Changing a minibinder against a plant transposase-like domain

The target was a Tnp1/En/Spm-like transposase domain-containing protein from Mesangiospermae, with the sequence: MLISINLYLTMSFIFYFRSIKNSKKKCNLLDISGSGKIVAEGHWSSSDPNQLVHFVPLGPNAMRVWVDMPSIPDALLWRPTSELECIKDAVGTTIAWPSKKVVVL

The starting design was a 68-residue minibinder: MAKLYRMTDGEGERAYLLETEDGRYFVRDENEPNFVPVTVLSVKPTKHGDLVRFKFDDGTQLLVYIIQ

The two are predicted to dock like this:
């Protein structure tokens, strides 16, 4: 039953809570290569260029997206770091994604 | 001896990680009173602190930086 899950979620695990609280902002991430393929499901939370994502400003033409479910786990990130290179590495956190490659649902 | 660590998501959000003497882990949002059990899946050192992947009891995952 979802009631006990909802009670669990209302105890406000900030990171867990953030990943599911914005369900109305659900989106798909498209491959940056232009293939048209969906590389992940997520939810968006900001388009403010000054918003930090992993200590780096989001910048123009980008959206901050929480990665919920990989579809193509080995797809490369738009802005990789040594620790975050592929979609699978980003599960459970936010990343910057090109606004044109975010499909709002 | 239990240890308490500060955590951040690299976006200004803060939380705490409690490590108990017997090696269990719990996380708590800075603004919330409750600690919630987690399992540590991986730890990667970075210039911003250790980047730790946690798993909650429902299987969802969280990736955050541990700062002193």
């Amino acid at each position: 039953m979802l009631i006990s899950i909802n009670l669990y979620l209302t105890m406000s695990f900030i990171f867990y809570f953030r990943s599911i609280k914005n369900s109305k902002k659900k989106c798909n991430l498209l491959d940056i290569s232009g293939s048209g393929k969906i590389v992940a499901e997520g939810h968006w939370s900001s388009s403010d260029p000054n918003q930090l994502v992993h200590f780096v400003p989001l910048g123009p033409n980008a959206m901050r997206v929480w990665v919920d479910m990989p579809s193509i786990p080995d797809a490369l990130l738009w802005r990789p770091t040594s620790e975050l290179e592929c979609i699978k590495d980003a599960v459970g956190t936010t990343i910057a994604w090109p606004s044109k490659k975010v499909v709002v649902l | 001896m239990a240890k308490l660590y500060r955590m951040t998501d690299g976006e200004g959000e803060r939380a705490y990680l409690l490590e108990t003497e017997d090696g269990r882990y719990f996380v708590r949002d800075e603004n919330e009173p409750n600690f919630v059990p987690v399992t540590v899946l991986s730890v990667k050192p970075t210039k911003h602190g250790d980047l730790v992947r946690f798993k909650f009891d429902d299987g969802t995952q969280l990736l955050v930086y541990i700062i002193q």

The site on the target included a loop carrying Q51 to F55, strand residues R64 and W66, the stretch from S82 to T94, and a patch around F13 to F17. At the start, the binder's loop residues G10 and E11 lay against the target's Q51 to F55 loop, while its sixth strand made a backbone hydrogen bond to target G92. All structures and outcomes here came from computation, not from measurement.

The first trial made V64Q in the binder's sixth strand, where valine had no steady contact with the target. Predicted binding was enhanced, and the mutant became the running best. Glutamine made no steady contact either. The pose shifted, with binder D29 leaving the backbone of target I14 for the side of target F17, so the benefit was probably indirect.

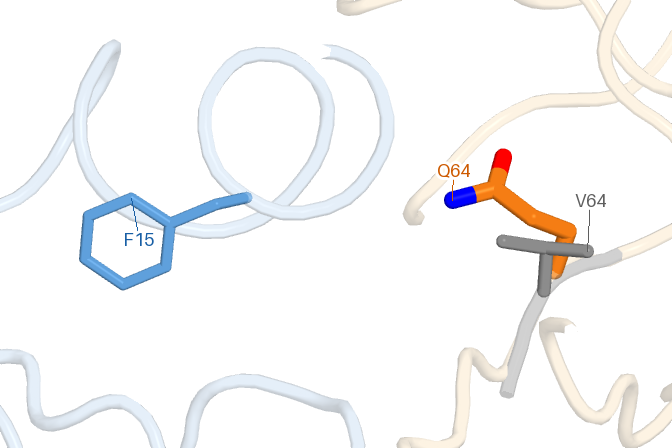
V64Q near target F15, with the old side chain in gray, the new one in orange and target residues in blue. Dashes in these pictures mark polar contacts in a single prediction; the discussion ignores those that don't recur across predictions.

The second trial made L63K next door, where leucine packed against target T93 and shared a backbone hydrogen bond with target G92. Once this change was made, the modelled interaction was undermined, and it was dropped. Lysine kept the G92 bond, reached target L84 and bonded to the backbone of target D89 and V91, but binder R53 lost its bonds to those same residues. The lysine seemed to displace an existing partner while giving up the T93 packing.

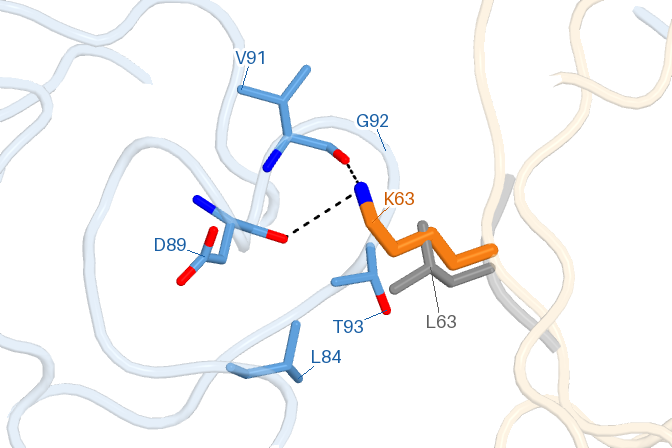
L63K with target L84, D89, V91, G92 and T93.

The third trial made E11L. This loop glutamate had touched target L52, formed a salt bridge with target R64 and hydrogen bonded to target T94. In silico, the change lowered affinity, and it was not kept. Leucine lay against L52 and R64 but could form neither polar bond, which suggested that the position needed more than hydrophobic contact.

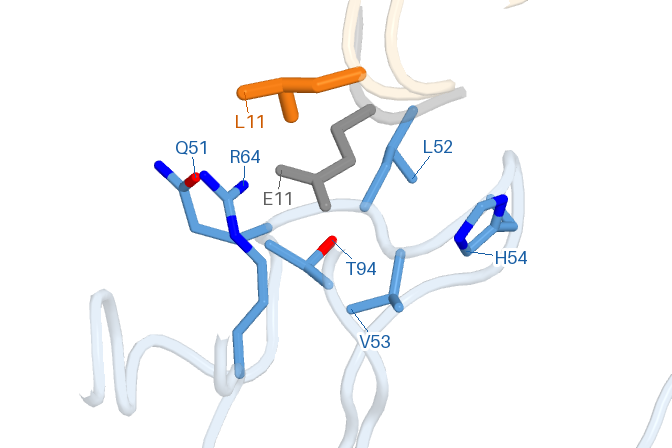
E11L with target Q51 to H54, R64 and T94.

The fourth trial made Y65E in the sixth strand, where tyrosine hydrogen bonded to target H54 and packed against H54 and F55. The predicted association was strongly disfavored relative to the running best. Glutamate kept those partners, but the pose moved and binder G10 lost its backbone bond to F55. The broad aromatic ring may have held this target loop in a way that a flexible acid could not.

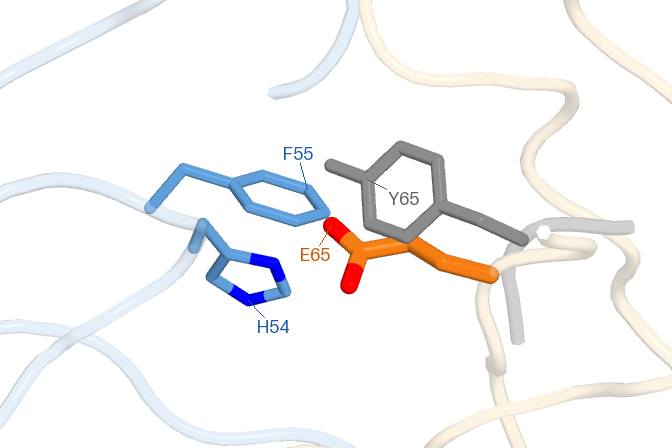
Y65E with target H54 and F55.

The fifth trial combined R53A/D58Q. In the fifth strand, R53 had bonded to the backbone of target D89 and V91, while loop residue D58 only grazed target M11 and I14. Predicted binding was greatly diminished, and the pair was discarded. The complex could not be modelled reliably. Alanine could not supply the arginine's hydrogen bonds, but either change might have been responsible.

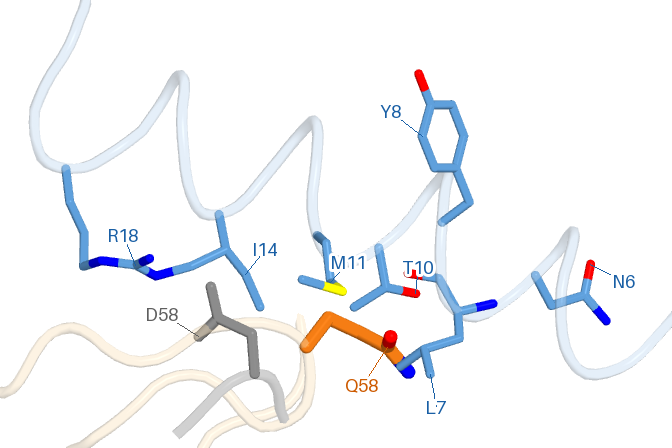
D58Q laid onto the earlier design's pose, with target N6, L7, Y8, T10, M11, I14 and R18.

The sixth trial combined E13D/P33K, at two loop positions without steady target contacts. With both in place, the computed interaction was strengthened, and they joined V64Q in the running best. The pose shifted and D13 formed a salt bridge with target R18, while K33 found no steady partner. The new charge pair was a plausible cause, although neither change was tested alone.

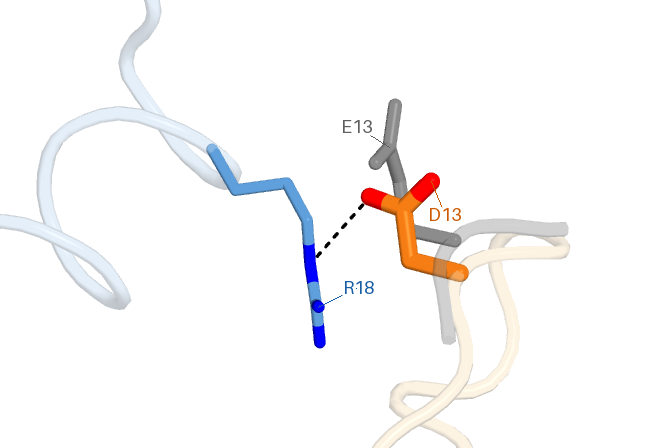
E13D with target R18.

The seventh trial made E11D, shortening the glutamate that now lay against target L52 and V53 and bonded to target R64 and T94. The model indicated higher affinity, and the change was carried forward. Aspartate kept all these contacts, added packing against R64 and bonded to the backbone of target H54, while its own backbone bonded to target Q51. Binder D9 also gained a salt bridge with R64. The shorter acid probably let the two loops sit closer while retaining the charge that leucine had lacked.

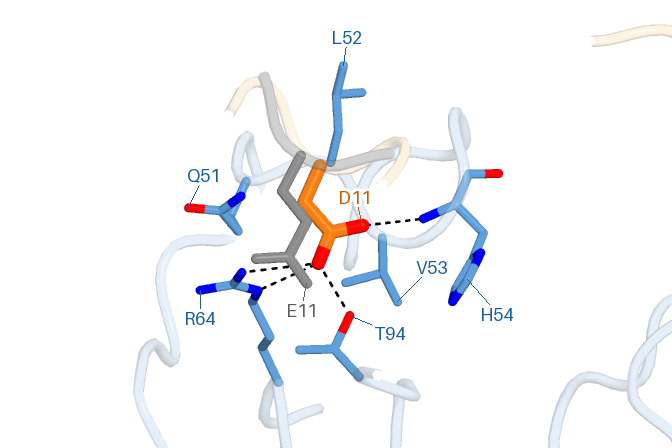
E11D with target Q51 to H54, R64 and T94.

The eighth trial combined the loop changes N34W/T46R. N34 had no steady target contact, and T46 rested against target E83. For the binder carrying both, the modelled association fell far below the running best. R46 gained a salt bridge with E83, and W34 found no steady partner. These contacts did not explain the loss, which could not be assigned to either change.

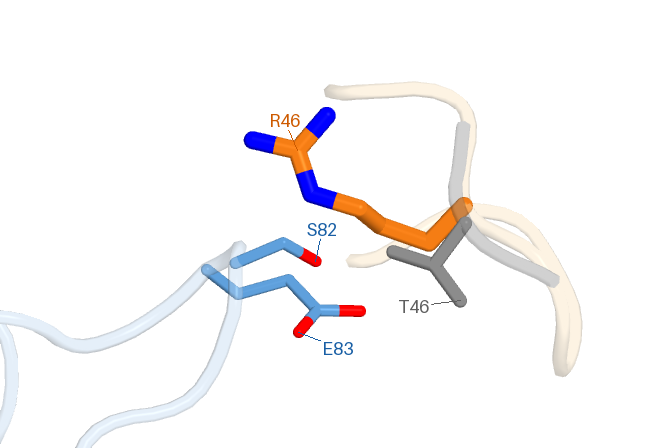
T46R with target S82 and E83.

The ninth trial combined D9Y/L63F, replacing the aspartate paired with target R64 and the leucine that met target G92 and T93. Predicted binding dropped sharply, and neither change was kept. Y9 turned to target S19 and W66, and F63 packed against target L84 and T93 without the G92 backbone bond. In the shifted pose, binder D11 lost its hold on target L52, V53 and H54. Disturbing both the acidic loop and the strand pairing probably outweighed the new packing.

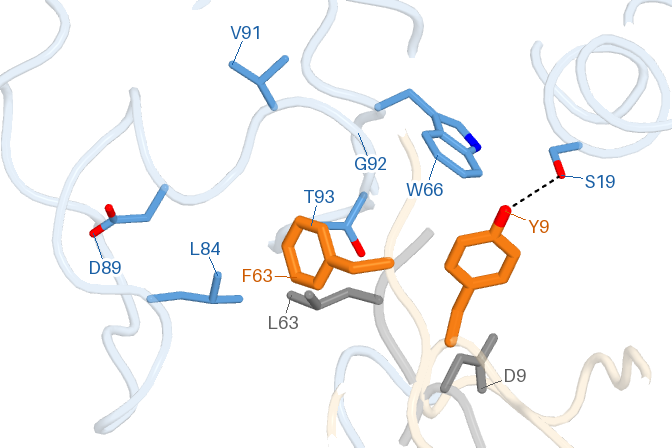
D9Y/L63F with target S19, W66, L84, D89, V91, G92 and T93.

The tenth trial made D58M, at a loop aspartate with no steady target contact. Once it was made, the computed interaction was severely undermined, and it was set aside. Methionine found no steady partner either, but the pose moved, breaking the bonds from binder L63 to target G92 and from binder R53 to target V91. Aspartate often stabilizes turns, so D58 may have been shaping the binder itself.

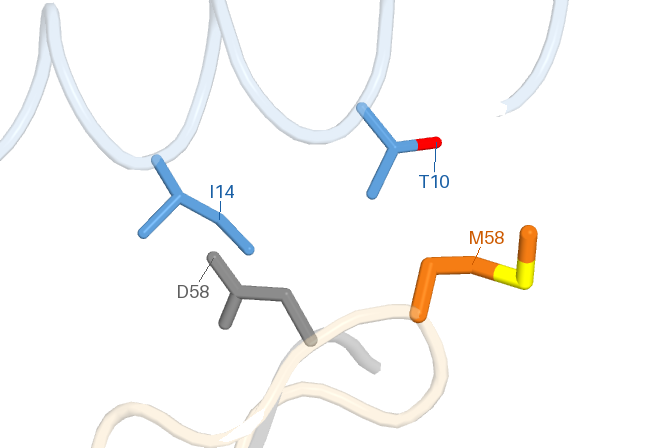
D58M with target T10 and I14.

The eleventh trial combined A15V/L62P. In the second strand, A15 touched target F17, and in the sixth, L62 packed against target F17 and W66. In silico, affinity was much lower, and the running best stood. No dependable pose emerged. Proline lacks a backbone NH and tends to disrupt strands, making it a likely cause, although valine might also have crowded F17.

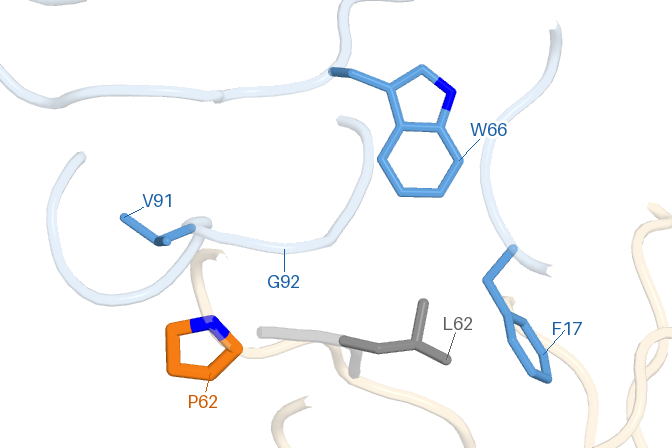
L62P laid onto the earlier design's pose, with target F17, W66, V91 and G92.

The twelfth trial made E32D, at a loop glutamate resting against target Y16. The predicted association was on par with the running best, which was retained. Aspartate touched target F13 instead, apparently trading one aromatic neighbor for another at little cost.

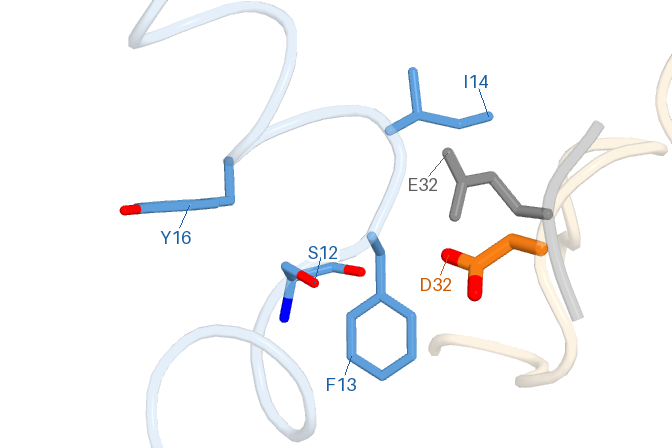
E32D with target S12, F13, I14 and Y16.

The thirteenth trial made R53E, reversing the charge of the residue bonded to the backbone of target D89 and V91. Modelled binding was diminished, and the change was dropped. Glutamate made no steady contact, and new contacts elsewhere did not make up the difference. Arginine can donate hydrogen bonds to backbone carbonyls, whereas glutamate, like the earlier alanine, cannot, which likely accounted for the loss.

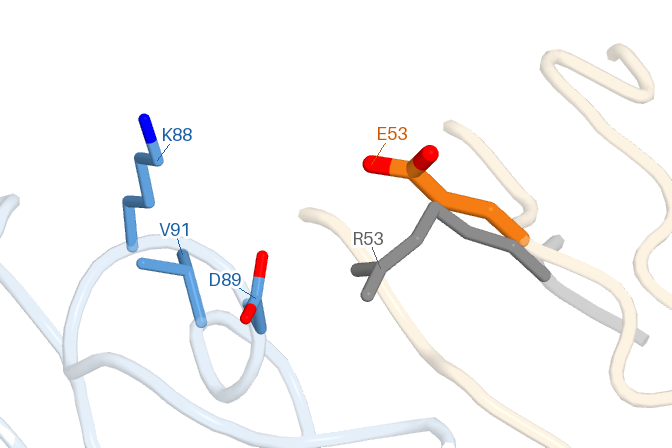
R53E with target K88, D89 and V91.

The fourteenth trial made T60Q, at a sixth-strand threonine without a steady target contact. The computed interaction stayed about as it was in the running best, so the change was not adopted. Glutamine reached target Y16, but this contact evidently added little.

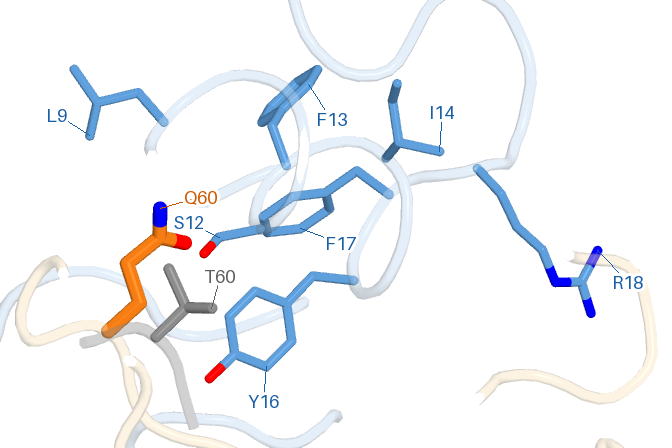
T60Q with target L9, S12, F13, I14, Y16, F17 and R18.

The fifteenth trial made L63F alone, again replacing the leucine beside target G92 and T93. The model pointed to much lower affinity, and leucine stayed. Phenylalanine kept both contacts and added target L84, so no lost contact explained the result. Since lysine had also reached L84 and fared worse, the space may have suited a more compact side chain. This change could by itself have accounted for the ninth trial's result.

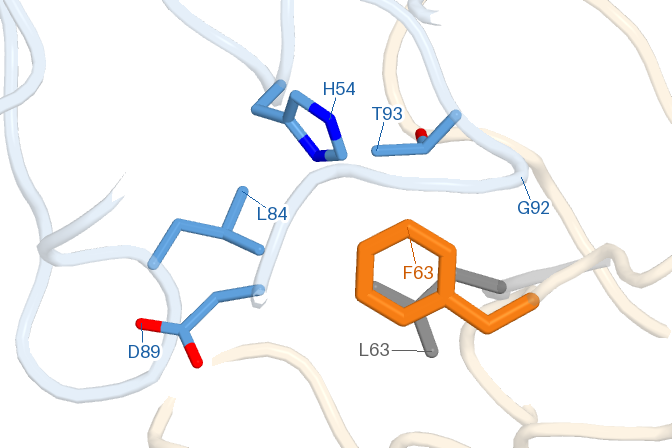
L63F with target H54, L84, D89, G92 and T93.

The sixteenth trial combined G10Y/D11Y. G10 had made backbone bonds with target H54 and F55, and D11 had engaged target Q51 to H54, R64 and T94. For this binder, the predicted association was heavily disfavored, and the pair was discarded. Y10 merely packed against F55, and Y11 against target R64 and W66. Their hydrogen bonds were gone, as were the salt bridges from binder positions 9 and 11 to R64. The two rings were probably too bulky for the close approach of these loops.

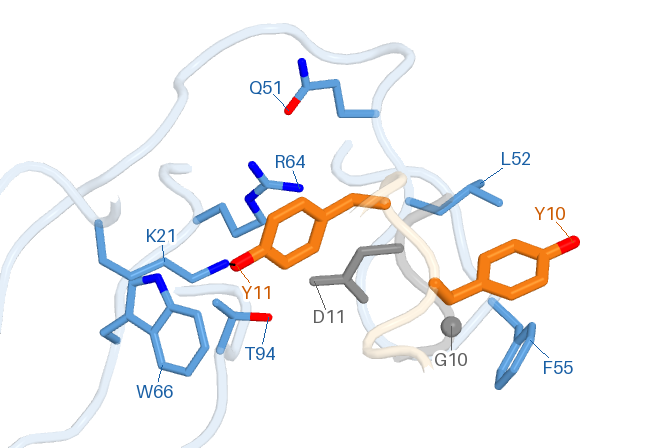
G10Y/D11Y with target K21, Q51, L52, F55, R64, W66 and T94.

The seventeenth trial combined N34W/D58Y, at loop positions with no steady target contacts. Predicted binding was greatly diminished, and neither was kept. Both rings lacked steady partners, while the pose shifted and the bonds from binder D9 to target R64 and from binder R53 to target V91 were lost. The result fitted a structural role for D58, but N34W had also appeared in an earlier unfavorable pair, so the cause remained open.

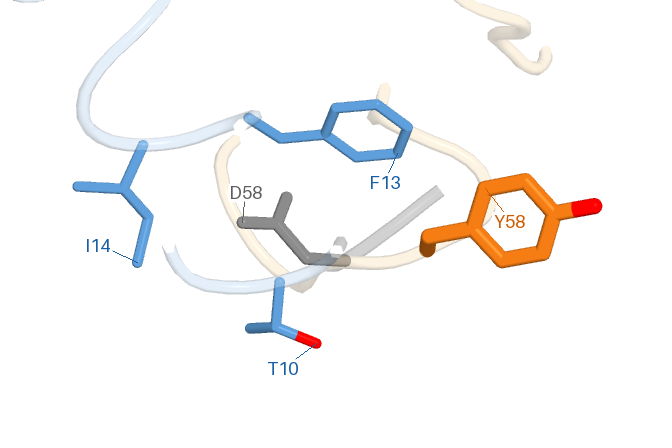
D58Y with target T10, F13 and I14.

The best design overall came from the seventh trial and carried E11D/E13D/P33K/V64Q. Its predicted binding was far better than that of the start, with a confidently modelled interface in which binder D13 now paired with target R64. Its sequence was: MAKLYRMTDGDGDRAYLLETEDGRYFVRDENEKNFVPVTVLSVKPTKHGDLVRFKFDDGTQLLQYIIQ

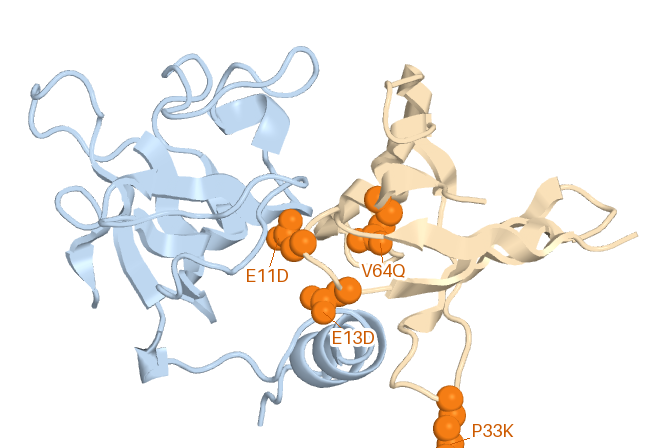
The final complex, with the target in pale blue, the binder in pale orange and the side chains that differ from the start as orange spheres.

For this target, the predictions favored a compact acidic loop, with binder D9, D11 and D13 around target R64 and G10 lying backbone to backbone with target H54 and F55. At binder position 11, aspartate was preferred to glutamate, and glutamate to leucine. They also favored an aromatic Y65 against target H54 and F55, a medium-sized aliphatic L63 beside target G92 and T93, and R53 donating hydrogen bonds to the backbone of target D89 and V91. Binder L62 supplied hydrophobic packing against target F17 and W66, while positions 32 and 60 tolerated the polar replacements tried.

The predictions argued against acids at binder positions 53 and 65, lysine or phenylalanine at 63, and replacing D58 despite its lack of steady contacts. Large rings in the acidic loop and proline in the sixth strand also looked unfavorable, though they were tried only in paired changes.